The starting design is an antibody Fv set against a bacterial SMI1/KNR4 family protein. Its CDR-H3 lies across a hydrophobic patch and a neighboring acidic loop, with the other VH and VL loops gathered around it.

Target: MNNYQELLPTGYQWVKKQSIFGYEPFSQLQPWYLLSEEKIFWVHKNWRTDKKILVFAQRQDCDSLAGINFDENLNEFNEIYLIQGWTPEGFEIIETYKTFWEWFKSVIDDIQEWVEVE

Starting design: VH: QVQLQESGPGLVKPSETLSVTCTVSGGSVSEEFVWHGWIRQPPGKGLEWIGSIFFNGNTRYNPSLKSRVTISVDTSKNQFSLKLSSVTAADTAVYYCARTPSVEVGLIKIASGGYFAHWGQGTLVTVSS VL: DIQMTQSPSTLSASVGDSVTITCRASQSVSYELAWYQQKPGKAPKLLIYKASILESGVPSRFSGSGSGTEFTLTISSLQPDDFATYYCQQLKRPLSTFGQGTKLEIK

Backbone model:
Amino acid sequence: MNNYQELLPTGYQWVKKQSIFGYEPFSQLQPWYLLSEEKIFWVHKNWRTDKKILVFAQRQDCDSLAGINFDENLNEFNEIYLIQGWTPEGFEIIETYKTFWEWFKSVIDDIQEWVEVE
Amino acid sequence: QVQLQESGPGLVKPSETLSVTCTVSGGSVSEEFVWHGWIRQPPGKGLEWIGSIFFNGNTRYNPSLKSRVTISVDTSKNQFSLKLSSVTAADTAVYYCARTPSVEVGLIKIASGGYFAHWGQGTLVTVSS
Amino acid sequence: DIQMTQSPSTLSASVGDSVTITCRASQSVSYELAWYQQKPGKAPKLLIYKASILESGVPSRFSGSGSGTEFTLTISSLQPDDFATYYCQQLKRPLSTFGQGTKLEIK
Repeated sequence: MNNYQELLPTGYQWVKKQSIFGYEPFSQLQPWYLLSEEKIFWVHKNWRTDKKILVFAQRQDCDSLAGINFDENLNEFNEIYLIQGWTPEGFEIIETYKTFWEWFKSVIDDIQEWVEVE
Repeated sequence: QVQLQESGPGLVKPSETLSVTCTVSGGSVSEEFVWHGWIRQPPGKGLEWIGSIFFNGNTRYNPSLKSRVTISVDTSKNQFSLKLSSVTAADTAVYYCARTPSVEVGLIKIASGGYFAHWGQGTLVTVSS
Repeated sequence: DIQMTQSPSTLSASVGDSVTITCRASQSVSYELAWYQQKPGKAPKLLIYKASILESGVPSRFSGSGSGTEFTLTISSLQPDDFATYYCQQLKRPLSTFGQGTKLEIK
């Protein structure tokens, strides 16, 4: 089943509907972009891992991606992983957020840092 | 393989604008998810990041230089350029252009995080009357 | 603004020695740190990215470690070609800064 609409949490759907997140190369929430639907992908279909992670967002400026953890049943509270260190051999999960909303709060922190460093 | 070559004036008078251009060959200055940057090194001193420009046109500048720096791209010539205004003798340095790699992950291309894998040879610009 | 401080500023060593160069960030940069080698009259050359990943073609006697605010570059079994100046670079977000450099000299 490749219909990602059913797998994406309510918070993602709400944020997308607001048209505030943006897609590469344009984002209202720099440095974060949502992946377009054709670019959303499963980590385990591309790397040697048993972790079922669906990647849905990327940073503009570095190799950090955000993915939904599906090691448990799908629900509104699936964890979000912050993933980086991408090489042909692997990747590194550097942060875990208990929900989509906790990850989205971290997006706001990233925006603050982006703006204040300028 | 991507290659970078700086070209610049060699000598600039104080209070004028320093302008250096980097020509990209073997790749595109517009390559997605690539940063192009300028780094300088005063004689006998360390490296100082001046600023970088992303493929979408976004720029980031060293805060200590920001009021005087402009980085721009000329896609028709496959070049990117540095302008540094109101120069003094303190701006005498070797000016390097540099470029990040892009990274492929799954079906997407992403930025590498700003480390410079490709460098030009550098060009000395002296600020003197 | 993130400041990067390298230590020592100058390091003397002999061929065959092992040396460690330290880079400290004024605030956490996670794993977003690169190391460069620069020889006189030449452009810097990327050695290590993401704190510990060797760039292609770099000898395995170079290694990097650390995260957060403290990072090390270790060169084991020094060769004559390794006497150069080494720079760290933080890569957190869009703002980048270099350390002041460590000159590795032959004793």

All structures and binding outcomes here are computer predictions, not measurements. Numbering runs sequentially along each chain rather than by an antibody scheme. Binder residues carry VH or VL, and unprefixed residues belong to the target.

VH V105, VH I108 and VH I110 cover the patch formed by L35, F41, W47, L65 and W86. VH A111 follows the loop from D61 to D63, while CDR-H2 and CDR-L3 meet near W114.

## Variant 1

VH V103 only grazes W86, and VH I110 rests against D63 and L65. What does VH V103H+I110L do?

Result: Predicted affinity is higher, and this becomes the reference. VH H103 hydrogen-bonds to D63, and both new side chains lie against W86. Better coverage of that tryptophan may explain the gain, though neither mutation is tested alone.

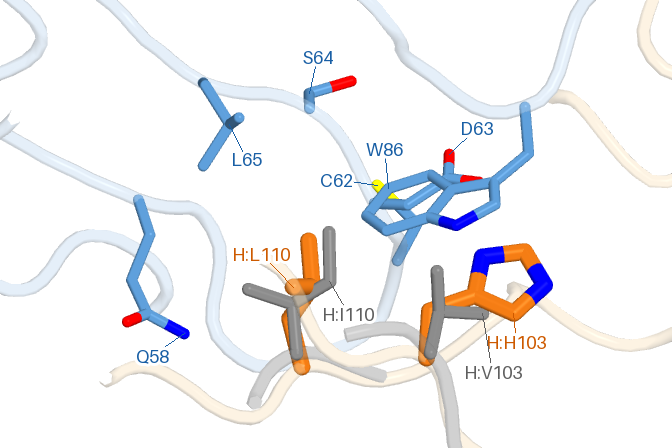
VH V103H+I110L near D63, L65 and W86, with old side chains gray, new ones orange and target residues blue. The close-ups each come from a single predicted structure, whose polar contacts are dashed; only those that persist from model to model count as bonds in the text.

## Variant 2

VH F54 contacts Q60 and D61, while VH L110 sits among D63, L65 and W86. How does VH F54H+L110K fare?

Result: It is predicted to bind far more weakly. VH K110 forms a salt bridge with D63 and hydrogen bonds to the target backbone, but leaves L65. VH H54 and VH A111 both lose D61. Stripping water from a lysine here probably costs more than its new bonds repay.

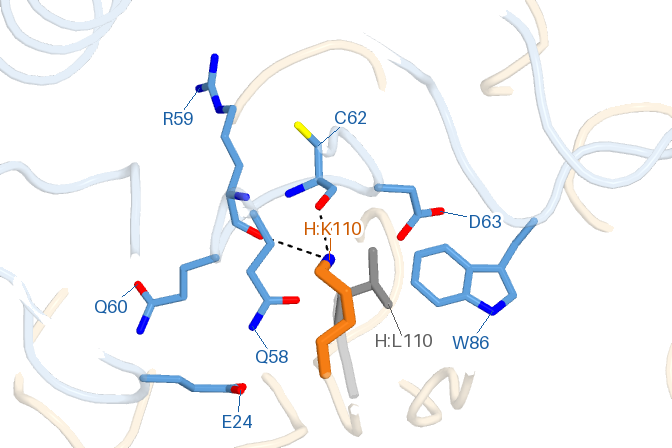
VH L110K beside Q58, R59, C62, D63 and W86.

## Variant 3

VH L107 brushes E38 and K39, and VL S52 is just within reach of P88. What follows from VH L107I + VL S52G?

Result: Predicted affinity is about the same, so the reference stays. VH I107 settles closer to E38 and K39, while VL G52 remains marginal. Both positions seem peripheral.

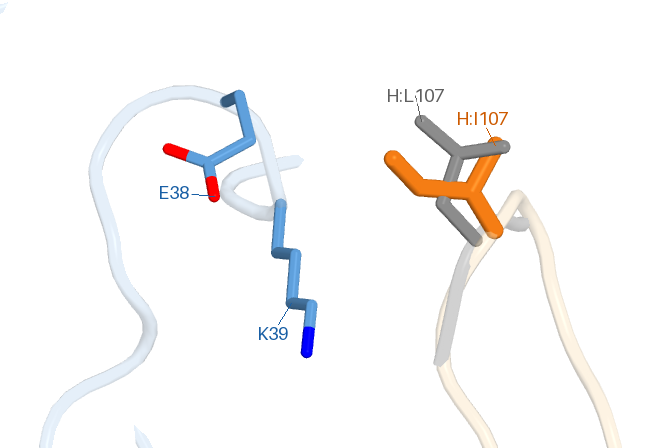
VH L107I next to E38 and K39.

## Variant 4

VH R60 lies along W114 and V117, and VL P94 meets E113 and V117. What happens with VH R60N + VL P94Y?

Result: The pair is disfavored by the calculation. VL Y94 hydrogen-bonds to R59 and adds contact with D61 and W114, but VH N60 has no lasting partner. Losing arginine's reach may outweigh what the tyrosine adds.

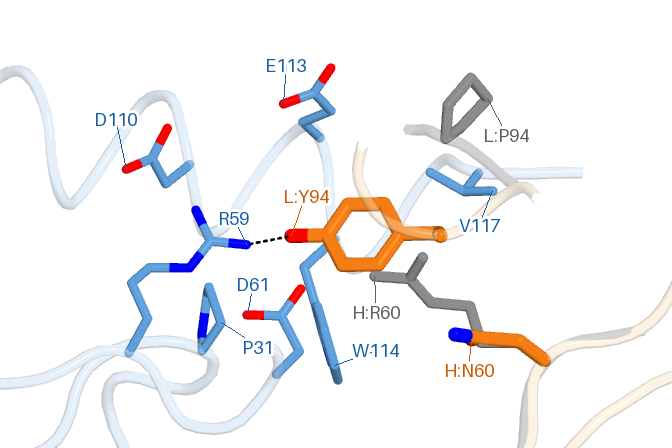
VH R60N + VL P94Y near R59, E113, W114 and V117, with the reference laid onto the variant's pose.

## Variant 5

VH F55 has no stable contact in the reference, and VH G113 skims D61, C62 and D63. Where does VH F55Y+G113R lead?

Result: This is a better predicted binder, and both mutations are kept. VH R113 touches C62, forms a salt bridge with D63 and hydrogen-bonds to S64, while VH Y55 finds no steady partner. A positive charge beside the acidic loop is a plausible reason, but the tyrosine's share is unknown.

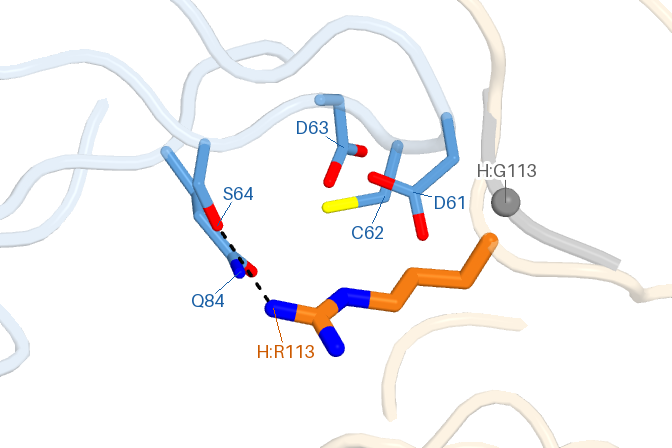
VH G113R alongside C62, D63 and S64.

## Variant 6

VH L107 is at the fringe of E38 and K39, while VH I108 nestles against L35, K39 and F41. How does the target take VH L107F+I108M?

Result: Predicted affinity is much lower. VH F107 meets F41 and N46, VH M108 retains only F41, and VH V105 loses that ring. The loop tip appears to fit less well, perhaps through crowding by phenylalanine or the loss of isoleucine's branched shape.

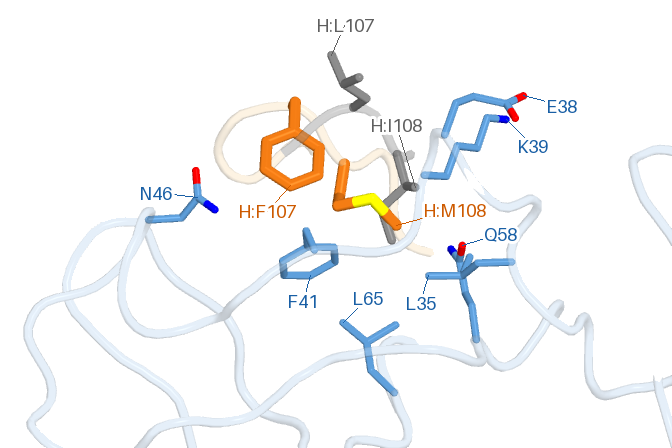
VH L107F+I108M among L35, K39, F41 and N46.

## Variant 7

VH W35 leans on D61 and hydrogen-bonds to its backbone. VH R60 does likewise with W114 and also touches V117. What comes of VH W35F+R60P?

Result: The change is computed to be strongly unfavorable. VH F35 still meets D61 but lacks tryptophan's hydrogen-bond donor, and VH P60 makes no sustained contact. The missing bonds probably matter, and proline may also strain the binder's backbone.

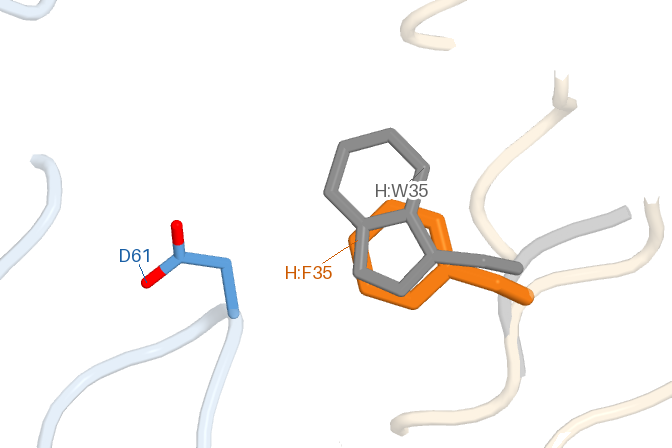
VH W35F beside D61.

## Variant 8

VH L110 is surrounded by Q58, D63, L65 and W86, whereas VL S52 scarcely reaches P88. What about VH L110F + VL S52N?

Result: This is a far poorer predicted binder. VH F110 gains G85 but gives up Q58 and W86, and VL N52 has no regular partner. A rigid aromatic ring may be too bulky for the space leucine fills.

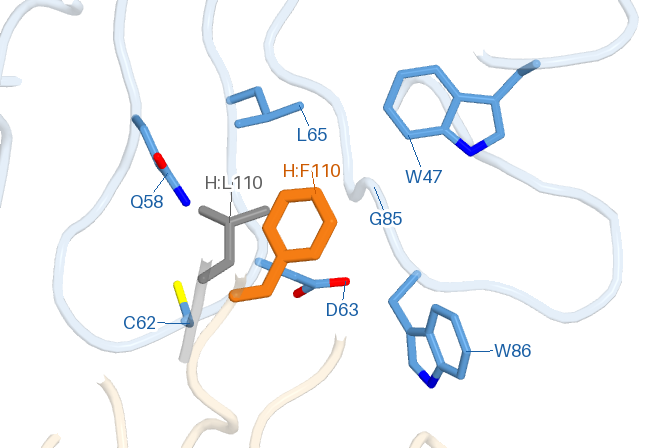
VH L110F amid Q58, D63, L65, G85 and W86.

## Variant 9

VH F54 rests on Q60 and D61, and VH N58 on W114. Which way does VH F54L+N58K go?

Result: It is predicted to bind more tightly and becomes the reference. VH L54 now spans D61 and W114, while VH K58 keeps the W114 contact and hydrogen-bonds to the backbones of W114 and V117. Lysine's long chain and terminal amine likely suit the carbonyls at this helix end, although either mutation could be responsible.

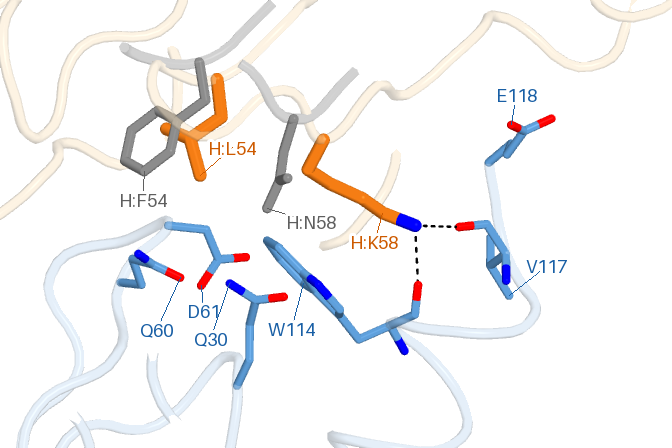
VH F54L+N58K with Q60, D61, W114 and V117.

## Variant 10

VH A111 lies against D61 and C62 and shares a backbone-to-backbone hydrogen bond with D63. VL Y31 contacts E92. What is the effect of VH A111W + VL Y31S?

Result: The calculation strongly disfavors it. VH W111 contacts Q58, Q60 and C62 but loses the backbone bond, and VL S31 hardly reaches E92. Alanine's small size probably lets the two backbones approach.

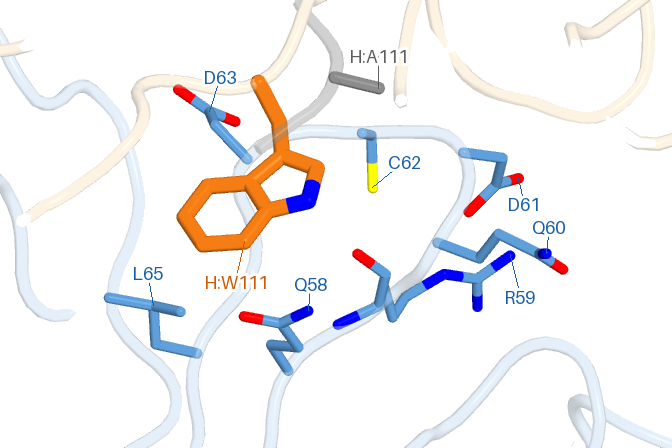
VH A111W near Q58, Q60, C62 and D63.

## Variant 11

VH L54 touches D61 and W114, and VL Y31 sits against E92. How does VH L54V + VL Y31F compare?

Result: Predicted affinity is lower. VL F31 keeps E92 and adds T87 and I94, but VH V54 loses D61 and only grazes W114. Valine may be too short, though the missing tyrosine hydroxyl could also contribute.

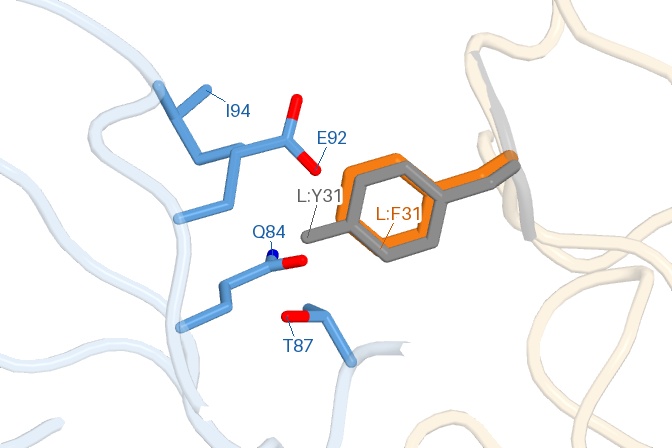
VL Y31F beside T87, E92 and I94.

## Variant 12

VH R113 engages C62, D63 and S64, while VL P94 now just brushes E113 and V117. What does VH R113L + VL P94D bring?

Result: Predicted binding is essentially unchanged, and the reference stands. VH L113 keeps only C62, and VL D94 has no persistent contact. The contacts do not explain this tolerance, which cautions against crediting variant 5 to the salt bridge.

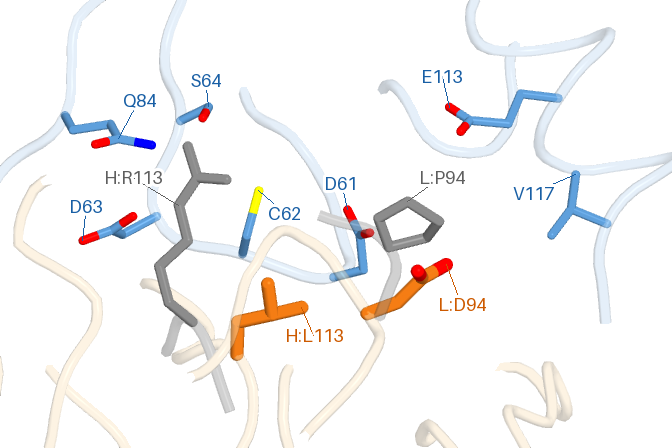
VH R113L + VL P94D with C62, D63, S64, E113 and V117.

## Variant 13

VH E104 and the framework residue VL Y49 each make glancing contact with W86. How does VH E104A + VL Y49L turn out?

Result: The pair is computed to be roughly neutral and is not kept. VL L49 and VH P101 close in on W86 as VH V105 and VH L110 let go, so gains and losses may cancel.

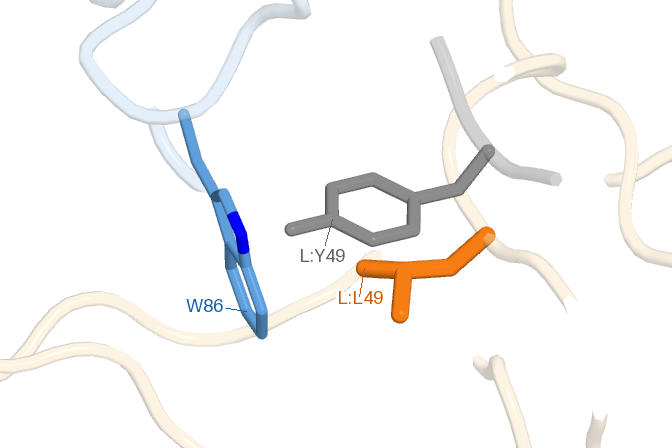
VL Y49L next to W86.

## Variant 14

VH L110 contacts Q58, D63, L65 and W86, and VL I53 covers W86, T87 and P88. What should we expect from VH L110D + VL I53N?

Result: Binding is predicted to be much weaker. VH D110 holds no stable contact, and VL N53 merely skims W86 and P88. Both mutations remove hydrophobic surface, and D63 probably repels the aspartate.

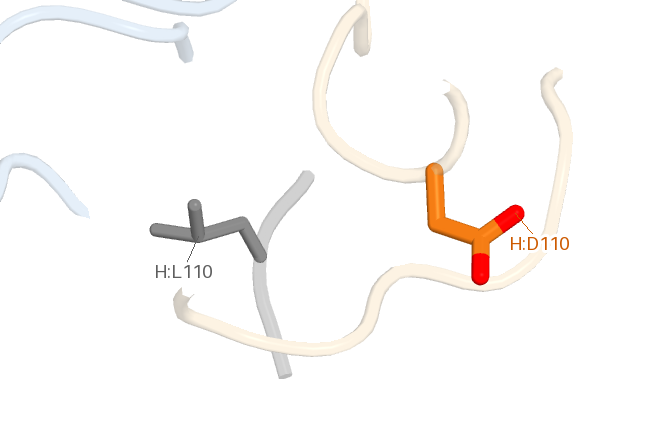
VH L110D, with the reference laid onto the variant's pose.

## What the target wants

The best design is variant 9, which carries VH F54L+F55Y+N58K+V103H+I110L+G113R and an unchanged VL. Its predicted affinity is far higher than the starting design's, and its interface is modelled with confidence.

Final design: VH: QVQLQESGPGLVKPSETLSVTCTVSGGSVSEEFVWHGWIRQPPGKGLEWIGSILYNGKTRYNPSLKSRVTISVDTSKNQFSLKLSSVTAADTAVYYCARTPSHEVGLIKLASRGYFAHWGQGTLVTVSS VL: DIQMTQSPSTLSASVGDSVTITCRASQSVSYELAWYQQKPGKAPKLLIYKASILESGVPSRFSGSGSGTEFTLTISSLQPDDFATYYCQQLKRPLSTFGQGTKLEIK

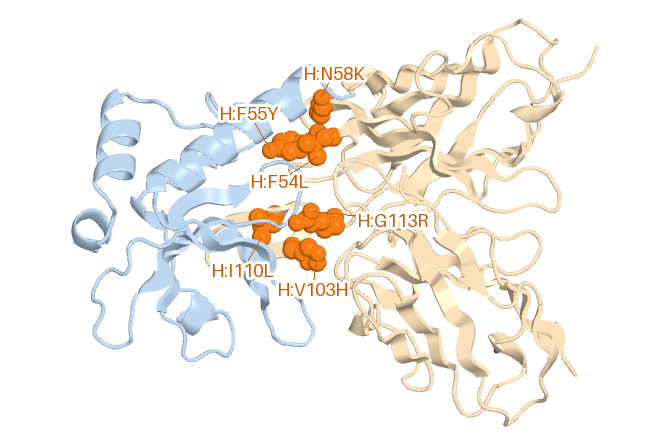
The whole final complex, with the target pale blue, the binder pale orange and side chains that differ from the start as orange spheres.

Because mutations come in pairs, preferences at single positions are inferences. Over the hydrophobic patch, the predictions favor branched aliphatic side chains: VH V105, VH I108 and VH L110, with VH H103 and VL I53 helping to cover W86.

Along the acidic loop they favor backbone hydrogen bonds from VH W35 and a small VH A111. Arginine fits at VH 113, though leucine appears tolerated. Near W114 and V117 they favor reach, with leucine at VH 54 and long hydrogen-bond donors at VH 58 and VH 60.

The calculations argue against charge or an aromatic ring at VH 110, bulk at VH 111, shorter residues at VH 60, and VH L107F+I108M. They tend to favor preserving the existing fit over adding contacts at its expense.